An exposed patch of tryptophan, proline and leucine poses a particular chemical problem: a binder has to cover the greasy side chains while also accommodating the backbone groups and charges scattered among them. That was the surface here, on a metal-sulfur cluster assembly factor from Verrucomicrobiota, and the binder was a nanobody. All the structures and binding outcomes below were computed, and none was measured.

The target sequence, possibly a single domain of the protein: MIREEALWEALRRVVDPELGCNIVDLGLVYELECREDRVRVHMTTTNPGCPLEGVLVAGAQQALLSVPGVTEAEVIVVHDPPWHPGLVRPEGWSDLHARD

The starting nanobody: QVQLQESGGGLVQAGGSLRLSCAASEHNDNIEKLGWFRQAPGKEREFVAAIEWESGSTYYADSVKGRFTISRDNAKRTQYLQMSSLKPEDTAVYYCAALEYTVTGGRPRLTAYWGQGTQVTVSS

The predicted pose of the binder on its target:
């Protein structure tokens, strides 16, 4: 019994260290699928070839595996469609560096 | 150095309307989205509405859909929140915001600019 909301909550704990915002609110998570005890995520990075890709993938995988009932988590990186800043969700704005 | 200034807040009876305005102090070519947030006492700031700068596409929190309308006037560097059918639950400090995206020296940066807030109070 895996709650989809718990999977999204877990992914929100994965923060892009360059931008300071979590990968869900940055619009980096394109697809989340859950079948029984297996989870698959399609995500992207802000640019192809990003040196942080491995860190983000590992963080996402560990976050998903932390959810009760998840025994297998697959994180697939895609770059089609390419990410753009218009995908940044408004909920993430409060976590960004504030300017007055 | 964009500074945002809200205006138009006040006291209104339930069922009434208000229009909030937010003016930017200067032009900024790197603004991607404009938005409104609100914070009631003892609660966290929550999203209300956003509009994409280029496309004009709008997004609303479920709690305000059908009652609030966000718009912008790019020539005046001003965004607006038209609030209708107001409820006591809408009572909060309303903040305007703008999301900036820049790449400097190959490094991306997202910056949110916030106004100082304007009080909206809806009495029953």
């Amino acid at each position: 019994m895996i709650r989809e909301e718990a999977l999204w909550e877990a992914l929100r704990r994965v923060v892009d260290p360059e931008l300071g915002c979590n990968i869900v609110d940055l619009g980096l998570v394109y697809e989340l699928e859950c079948r029984e005890d297996r989870v698959r995520v399609h995500m992207t990075t802000t640019n192809p070839g990003c040196p942080l890709e491995g860190v983000l993938v590992a963080g996402a995988q560990q976050a998903l595996l932390s959810v009760p009932g998840v025994t297998e988590a697959e994180v697939i990186v895609v770059h089609d469609p390419p990410w753009h800043p218009g995908l940044v969700r408004p909920e993430g704005w409060s976590d960004l560096h504030a300017r007055d | 150095q964009v500074q945002l200034q809200e205006s138009g807040g006040g006291l209104v009876q339930a069922g009434g309307s208000l229009r909030l305005s937010c003016a930017a102090s200067e032009h900024n070519d790197n603004i991607e989205k404009l938005g409104w947030f609100r914070q009631a006492p003892g609660k966290e700031r929550e999203f209300v509405a956003a509009i994409e700068w280029e496309s004009g596409s709008t997004y609303y929190a479920d709690s305000v859909k059908g009652r609030f309308t966000i718009s912008r006037d790019n020539a005046k560097r001003t965004q607006y929140l038209q609030m209708s059918s107001l409820k006591p639950e809408d009572t909060a400090v309303y903040y305007c915001a703008a999301l900036e995206y820049t790449v400097t020296g190959g490094r991306p940066r997202l910056t949110a600019y916030w106004g100082q807030g304007t009080q909206v109070t809806v009495s029953s």

Residues are numbered sequentially along each chain, without an antibody numbering scheme. In the starting model, the target's Trp93 was surrounded by the binder's framework residues Phe37 and Trp114, Lys33 of CDR1, and Ala97 and Leu99 of CDR3. More of CDR3 lay against the target's Glu18, Leu19, Trp83, Leu96 and Arg99. Each mutant was built on, and compared with, the best design so far, called the baseline.

When T111S and A112V were modeled together in CDR3, the complex was greatly stabilized. Ser111 rested against the target's Arg99, as threonine had. Ala112 had touched the target's Leu96 and made a backbone hydrogen bond to Arg99; valine kept these, reached Trp93 and added a backbone bond to His97. The binder's Glu100 also gained a salt bridge to Arg99 and its Leu110 met Trp83, although Pro108 lost Leu19. Valine's extra carbons and liking for extended backbone may have suited this strand-like pairing, but the swaps were not tested separately. Both entered the baseline.

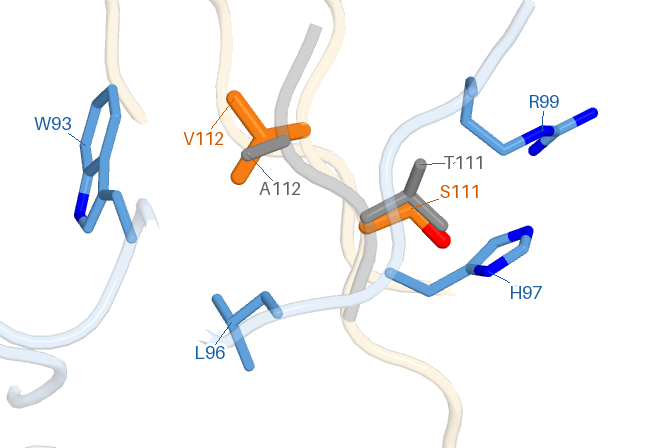
T111S and A112V beside the target's Trp93, Leu96, His97 and Arg99, with old side chains in gray, new ones in orange and target residues in blue. The close-ups each come from a single predicted structure, whose polar contacts are dashed; the text goes by what most predictions agree on, which may be fewer bonds.

The A97I mutant, near the start of CDR3, was predicted to bind far worse and was dropped. The binder's Ala97 had set its methyl group against the target's Trp93, and with isoleucine no reliable binding arrangement emerged. The spot beside that ring probably had no room for a larger, branched side chain.

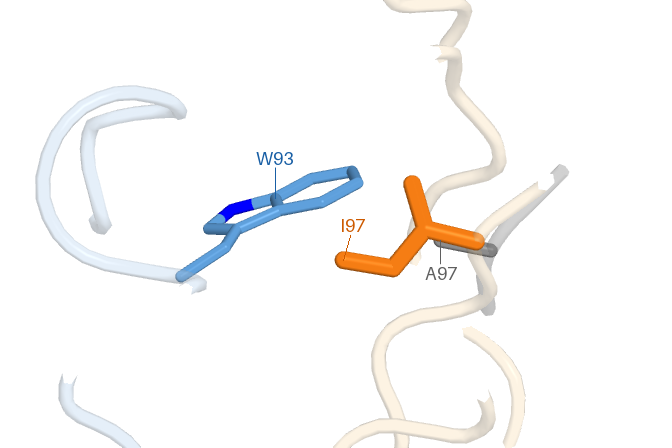
A97I next to the target's Trp93.

If L99V and Y101V were made in CDR3, binding would probably be badly compromised. The binder's Leu99 had spanned the target's Val88 and Trp93, whereas valine reached only Trp93. Likewise, Tyr101 had covered the target's Trp83 and Pro85, and valine kept only Pro85. Other contacts shifted too, with the binder's Ala50 finding Trp93 as Val112 lost it. Both replacements were apparently too short to bridge neighboring hydrophobic groups, and the baseline stayed put.

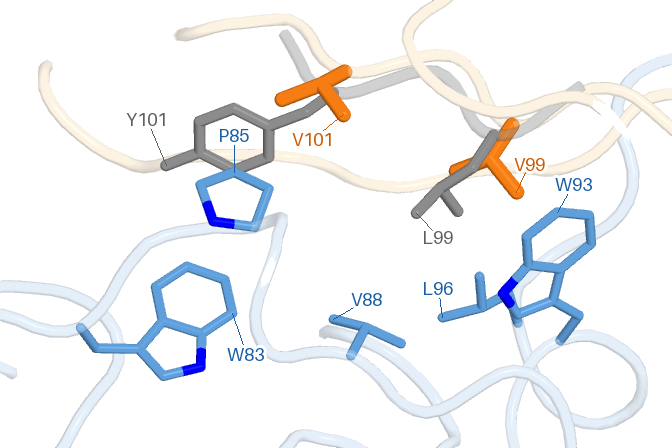
L99V and Y101V with the target's Trp83, Pro85, Val88, Trp93 and Leu96.

Modeling K33Q, in CDR1, gave a more stable complex. Lysine had hydrogen-bonded to the backbone of the target's Gly86 and Val88 while lying against Gly86 and Trp93. Glutamine did all of that and also bonded to the backbone of Pro85. Nearby, the binder's Pro108 regained Leu19 and Leu110 let go of Trp83. A neutral amide can satisfy backbone groups without the cost of partly burying a charge, which plausibly explained the gain. Gln33 was carried forward.

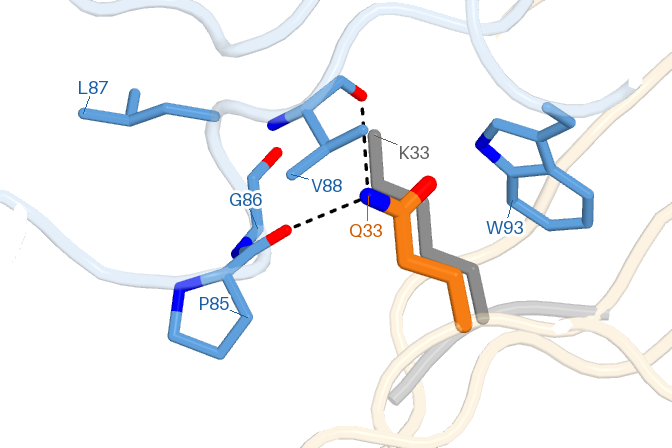
K33Q among the target's Pro85, Gly86, Leu87, Val88 and Trp93.

The mutant with L110N and S111A in CDR3 was expected to bind much more weakly, and was set aside. The binder's Leu110 had nestled among the target's Leu19, Val88 and Leu96, with Ser111 against Arg99, but the new pair could not be placed on the target with confidence. A polar asparagine in that oily cluster was the likelier culprit, though losing the serine hydroxyl could have contributed.

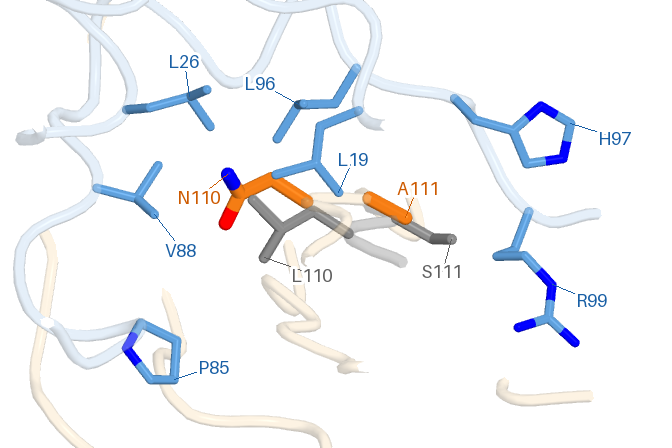
L110N and S111A, overlaid on the earlier pose, near the target's Leu19, Val88, Leu96 and Arg99.

Were L99F and V112Y introduced into CDR3, binding would likely suffer severely. The binder's Leu99 and Val112 had both touched the target's Trp93, and Val112 also held the backbone pairing with His97 and Arg99. With aromatic rings in their place, the model found no convincing complex. Crowding around the tryptophan seemed a reasonable explanation, though either swap could have been responsible. Neither was kept.

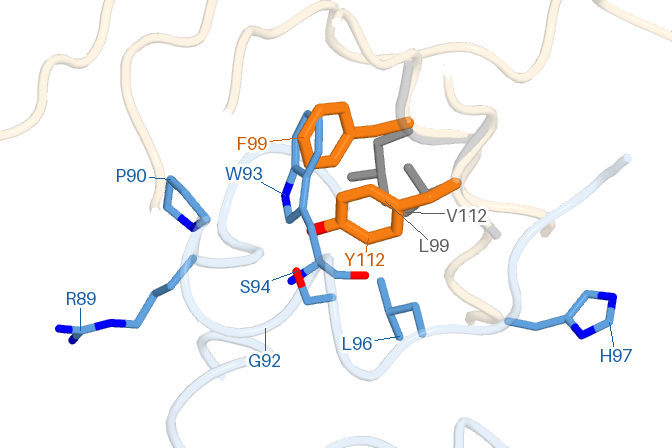
L99F and V112Y, superimposed on the earlier pose, with the target's Pro90, Trp93, Leu96 and His97.

When P108F and Y113E were modeled in CDR3, the complex was strongly destabilized. The binder's Pro108 had sat on the target's Glu18 and Leu19, but phenylalanine lay against Trp83 and Pro85 instead, and Tyr101 lost its hold on Trp83. Tyr113 had leaned on the target's Arg99; glutamate, despite its complementary charge, made no lasting contact. The Glu100 salt bridge and Gln33's bond to Pro85 also disappeared. New contacts from the binder's Glu32 and Leu110 evidently did not compensate, and the baseline stood.

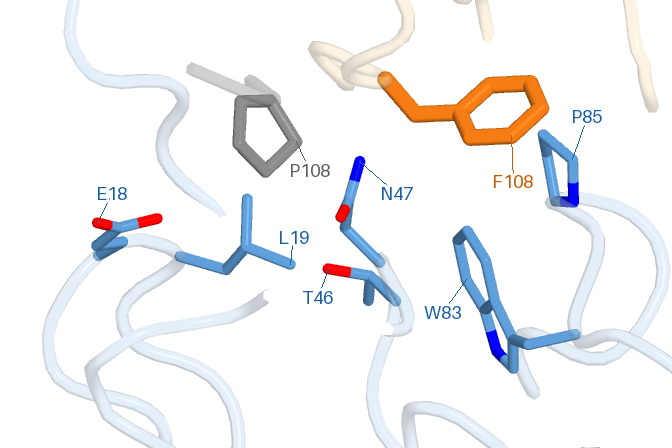
P108F with the target's Glu18, Leu19, Trp83 and Pro85.

The Y101L and R109V mutant, also in CDR3, had weaker predicted binding and was discarded. Leucine at 101 retained the target's Pro85 but lost Trp83, as valine had. The binder's Arg109 had only grazed the target's Leu19, and its replacement made no persistent contact. Meanwhile Pro108 came away from Glu18 and Leu19, and Leu110 from Leu19, suggesting that this part of the loop had loosened.

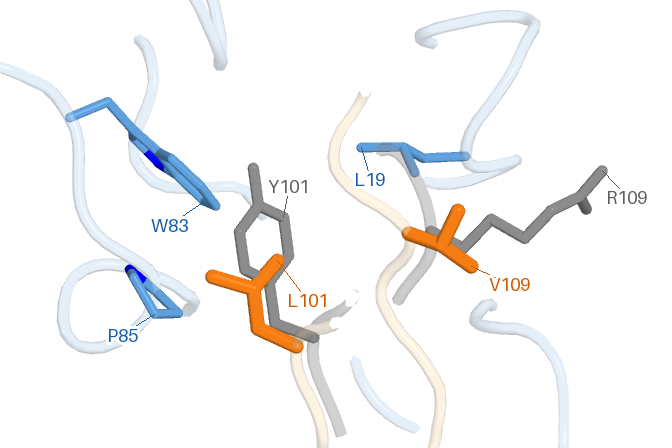
Y101L and R109V near the target's Leu19, Trp83 and Pro85.

If N30S in CDR1 were combined with S111Y in CDR3, binding would probably be much poorer. The binder's position 30 had no stable contact before or after. Tyrosine at 111 lost the contact that serine had made with the target's Arg99, and the nanobody adopted a different pose. The ring may have been too bulky for the original arrangement, although an indirect effect of N30S could not be excluded. The pair was left behind.

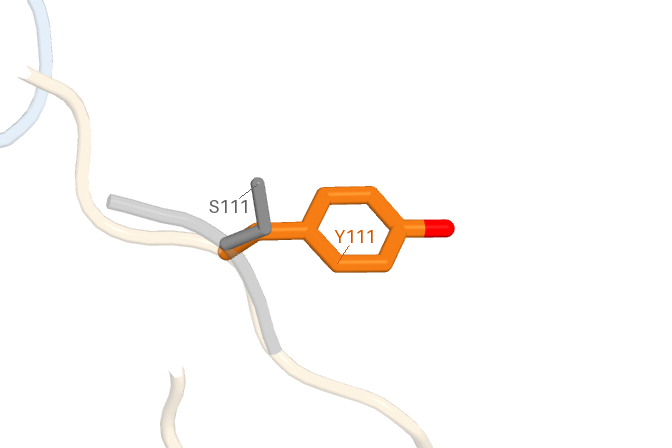
S111Y, with the old binder laid onto the new pose and no target residue close enough to draw.

Modeling Y101L alongside P108A in CDR3 produced a far less stable complex, so the baseline was unchanged. Leu101 again kept the target's Pro85 and missed Trp83. Ala108 gave up proline's packing on the target's Glu18 and Leu19 and merely brushed Leu19, Thr46 and Asn47. The binder's Leu110 traded Val88 for Trp83, and Gln33 lost its bond to Gly86. Proline restricts the backbone as well as providing a contact surface, so alanine may have weakened both roles.

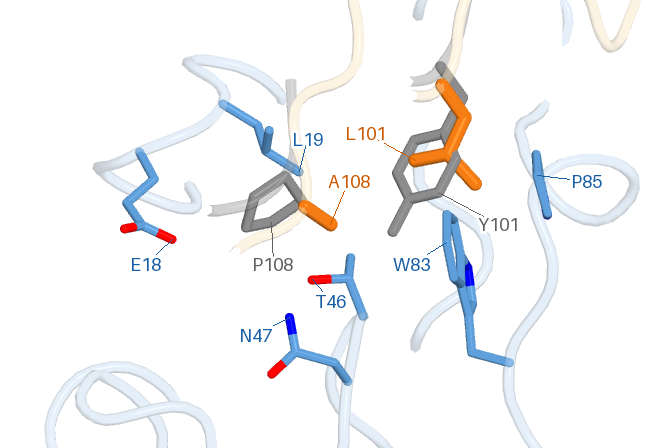
Y101L and P108A with the target's Glu18, Leu19, Thr46, Asn47, Trp83 and Pro85.

The mutant carrying A50L and W53L in CDR2 was predicted to bind better, and became the baseline. The binder's Ala50 had made no consistent contact, but leucine reached the target's Pro90, which the framework's Phe37 and Phe47 already touched. Position 53 had no steady partner as either tryptophan or leucine. Covering more of the nonpolar proline ring was the visible explanation, though no mutant separated the two swaps.

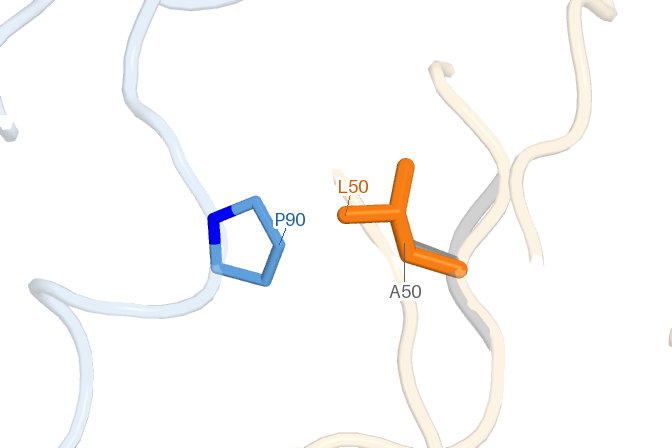
A50L beside the target's Pro90.

If L99H were made in CDR3, binding would probably be sharply reduced. Leucine had fitted against the target's Val88 and Trp93, and histidine yielded no trustworthy pose, so it was rejected. A flat, polar ring presumably matched that hydrophobic space poorly. Together with the valine and phenylalanine mutants, this suggested that both shape and greasiness mattered at the binder's position 99.

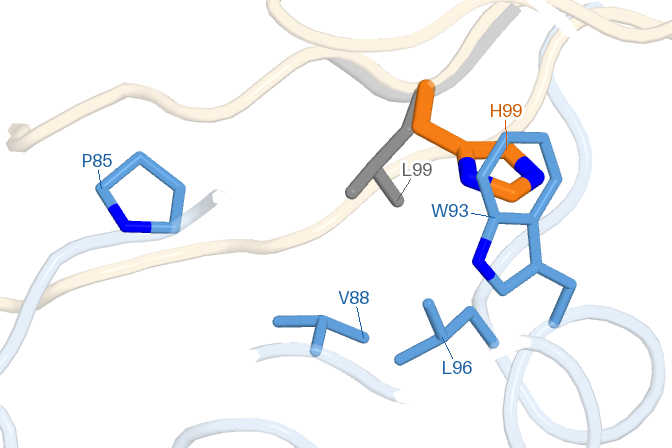
L99H, placed on the earlier pose, with the target's Pro85, Val88, Trp93 and Leu96.

When E100Y and L110F were modeled in CDR3, the complex was heavily destabilized, with no dependable pose. Tyrosine removed the charge behind the binder's salt bridge from Glu100 to the target's Arg99. Phenylalanine put a broad, rigid ring where leucine had fitted among the target's Leu19, Val88 and Leu96. Either change might have been enough, and neither was adopted.

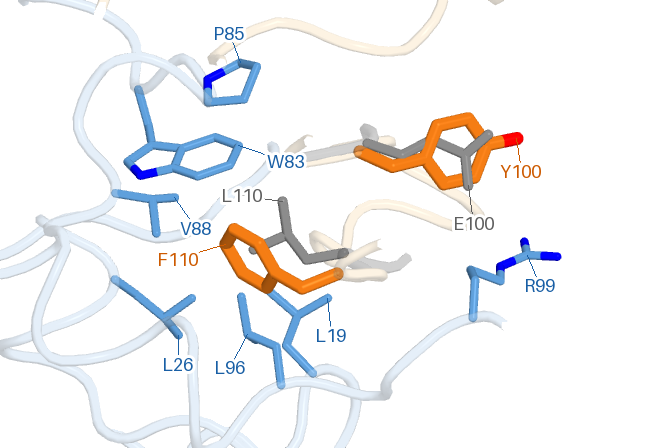
E100Y and L110F, overlaid on the earlier pose, with the target's Leu19, Val88, Leu96 and Arg99.

The R109L and S111L mutant in CDR3 was computed to bind far worse and was also dropped. The binder's Arg109 had scarcely reached the target's Leu19, while Ser111 had lain against Arg99. With leucines at both positions, the model could not settle on a pose. Those modest contacts did not explain so large a loss, although these polar residues may have helped the loop keep its shape.

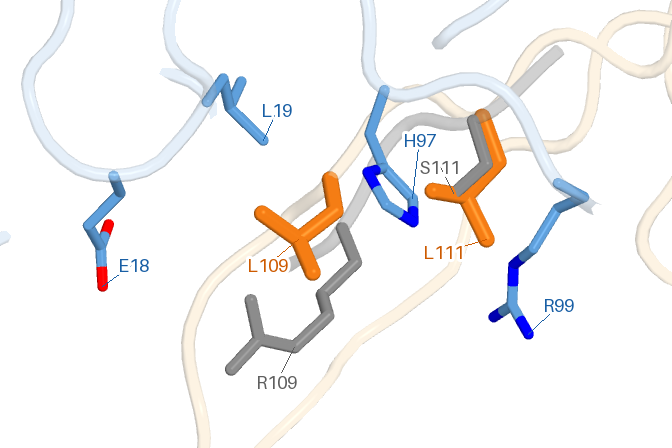
R109L and S111L, superimposed on the earlier pose, near the target's Glu18, Leu19, His97 and Arg99.

Made alone in CDR3, P108V would probably damage binding severely. Proline's contacts with the target's Glu18 and Leu19 gave way to a model with no credible placement, and the baseline kept Pro108. Valine is similar in size and also nonpolar, so the loss pointed to proline's ring and its constraint on the backbone, consistent with the phenylalanine and alanine mutants.

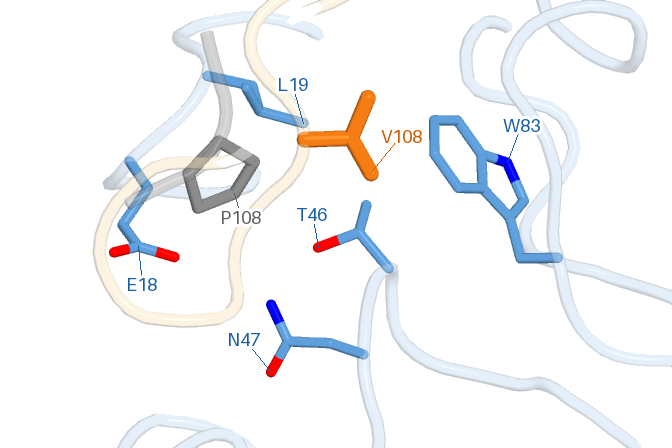
P108V, laid onto the earlier pose, with the target's Glu18, Leu19, Thr46, Asn47 and Trp83.

When G56D was modeled in CDR2, the complex was essentially unaffected. Neither glycine nor aspartate at this binder position engaged the target consistently, so the added charge probably faced solvent. The swap was not retained.

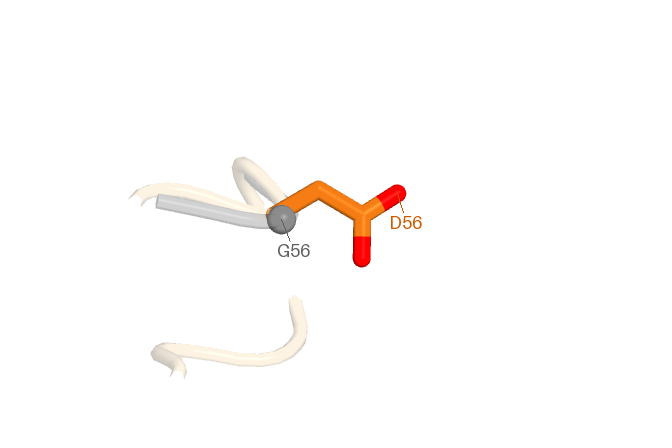
G56D, with no target residue near enough to be drawn.

The best design overall therefore carried K33Q, A50L, W53L, T111S and A112V. It was predicted to bind far better than the starting nanobody, through a confidently modeled interface that also showed the binder's Glu52 against the target's Gly86 and a salt bridge from the binder's Arg107 to Glu18.

Its sequence: QVQLQESGGGLVQAGGSLRLSCAASEHNDNIEQLGWFRQAPGKEREFVALIELESGSTYYADSVKGRFTISRDNAKRTQYLQMSSLKPEDTAVYYCAALEYTVTGGRPRLSVYWGQGTQVTVSS

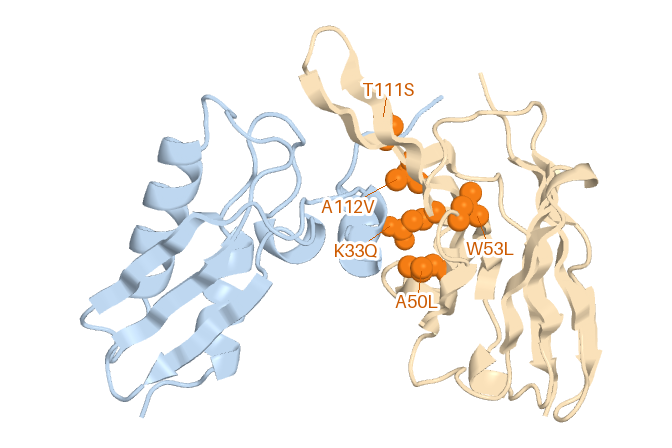
The whole final complex, with the target in pale blue, the binder in pale orange and the side chains that differ from the start as orange spheres.

For this target, the predictions favored hydrophobic side chains closely matched to the available space. Around the target's Trp93, that meant a small alanine at binder position 97, leucine at 99 and valine at 112, supported by the framework's Phe37 and Trp114. The binder's Leu110 suited the target's Leu19, Val88 and Leu96 cluster, Tyr101 spanned Trp83 and Pro85, and Leu50 joined the phenylalanines on Pro90. Proline was preferred at 108, against the target's Glu18 and Leu19.

On the polar side, the models favored a neutral glutamine at binder position 33 for the target's backbone at Pro85, Gly86 and Val88. Around the target's Arg99, they favored an acid at 100, a small polar residue at 111, backbone pairing at 112 and tyrosine at 113, though that evidence came from paired swaps. They argued against extra bulk at 97, shorter side chains at 99 or 101, polar or aromatic replacements for the leucines at 99 and 110, large residues at 111 or 112, and giving up Pro108.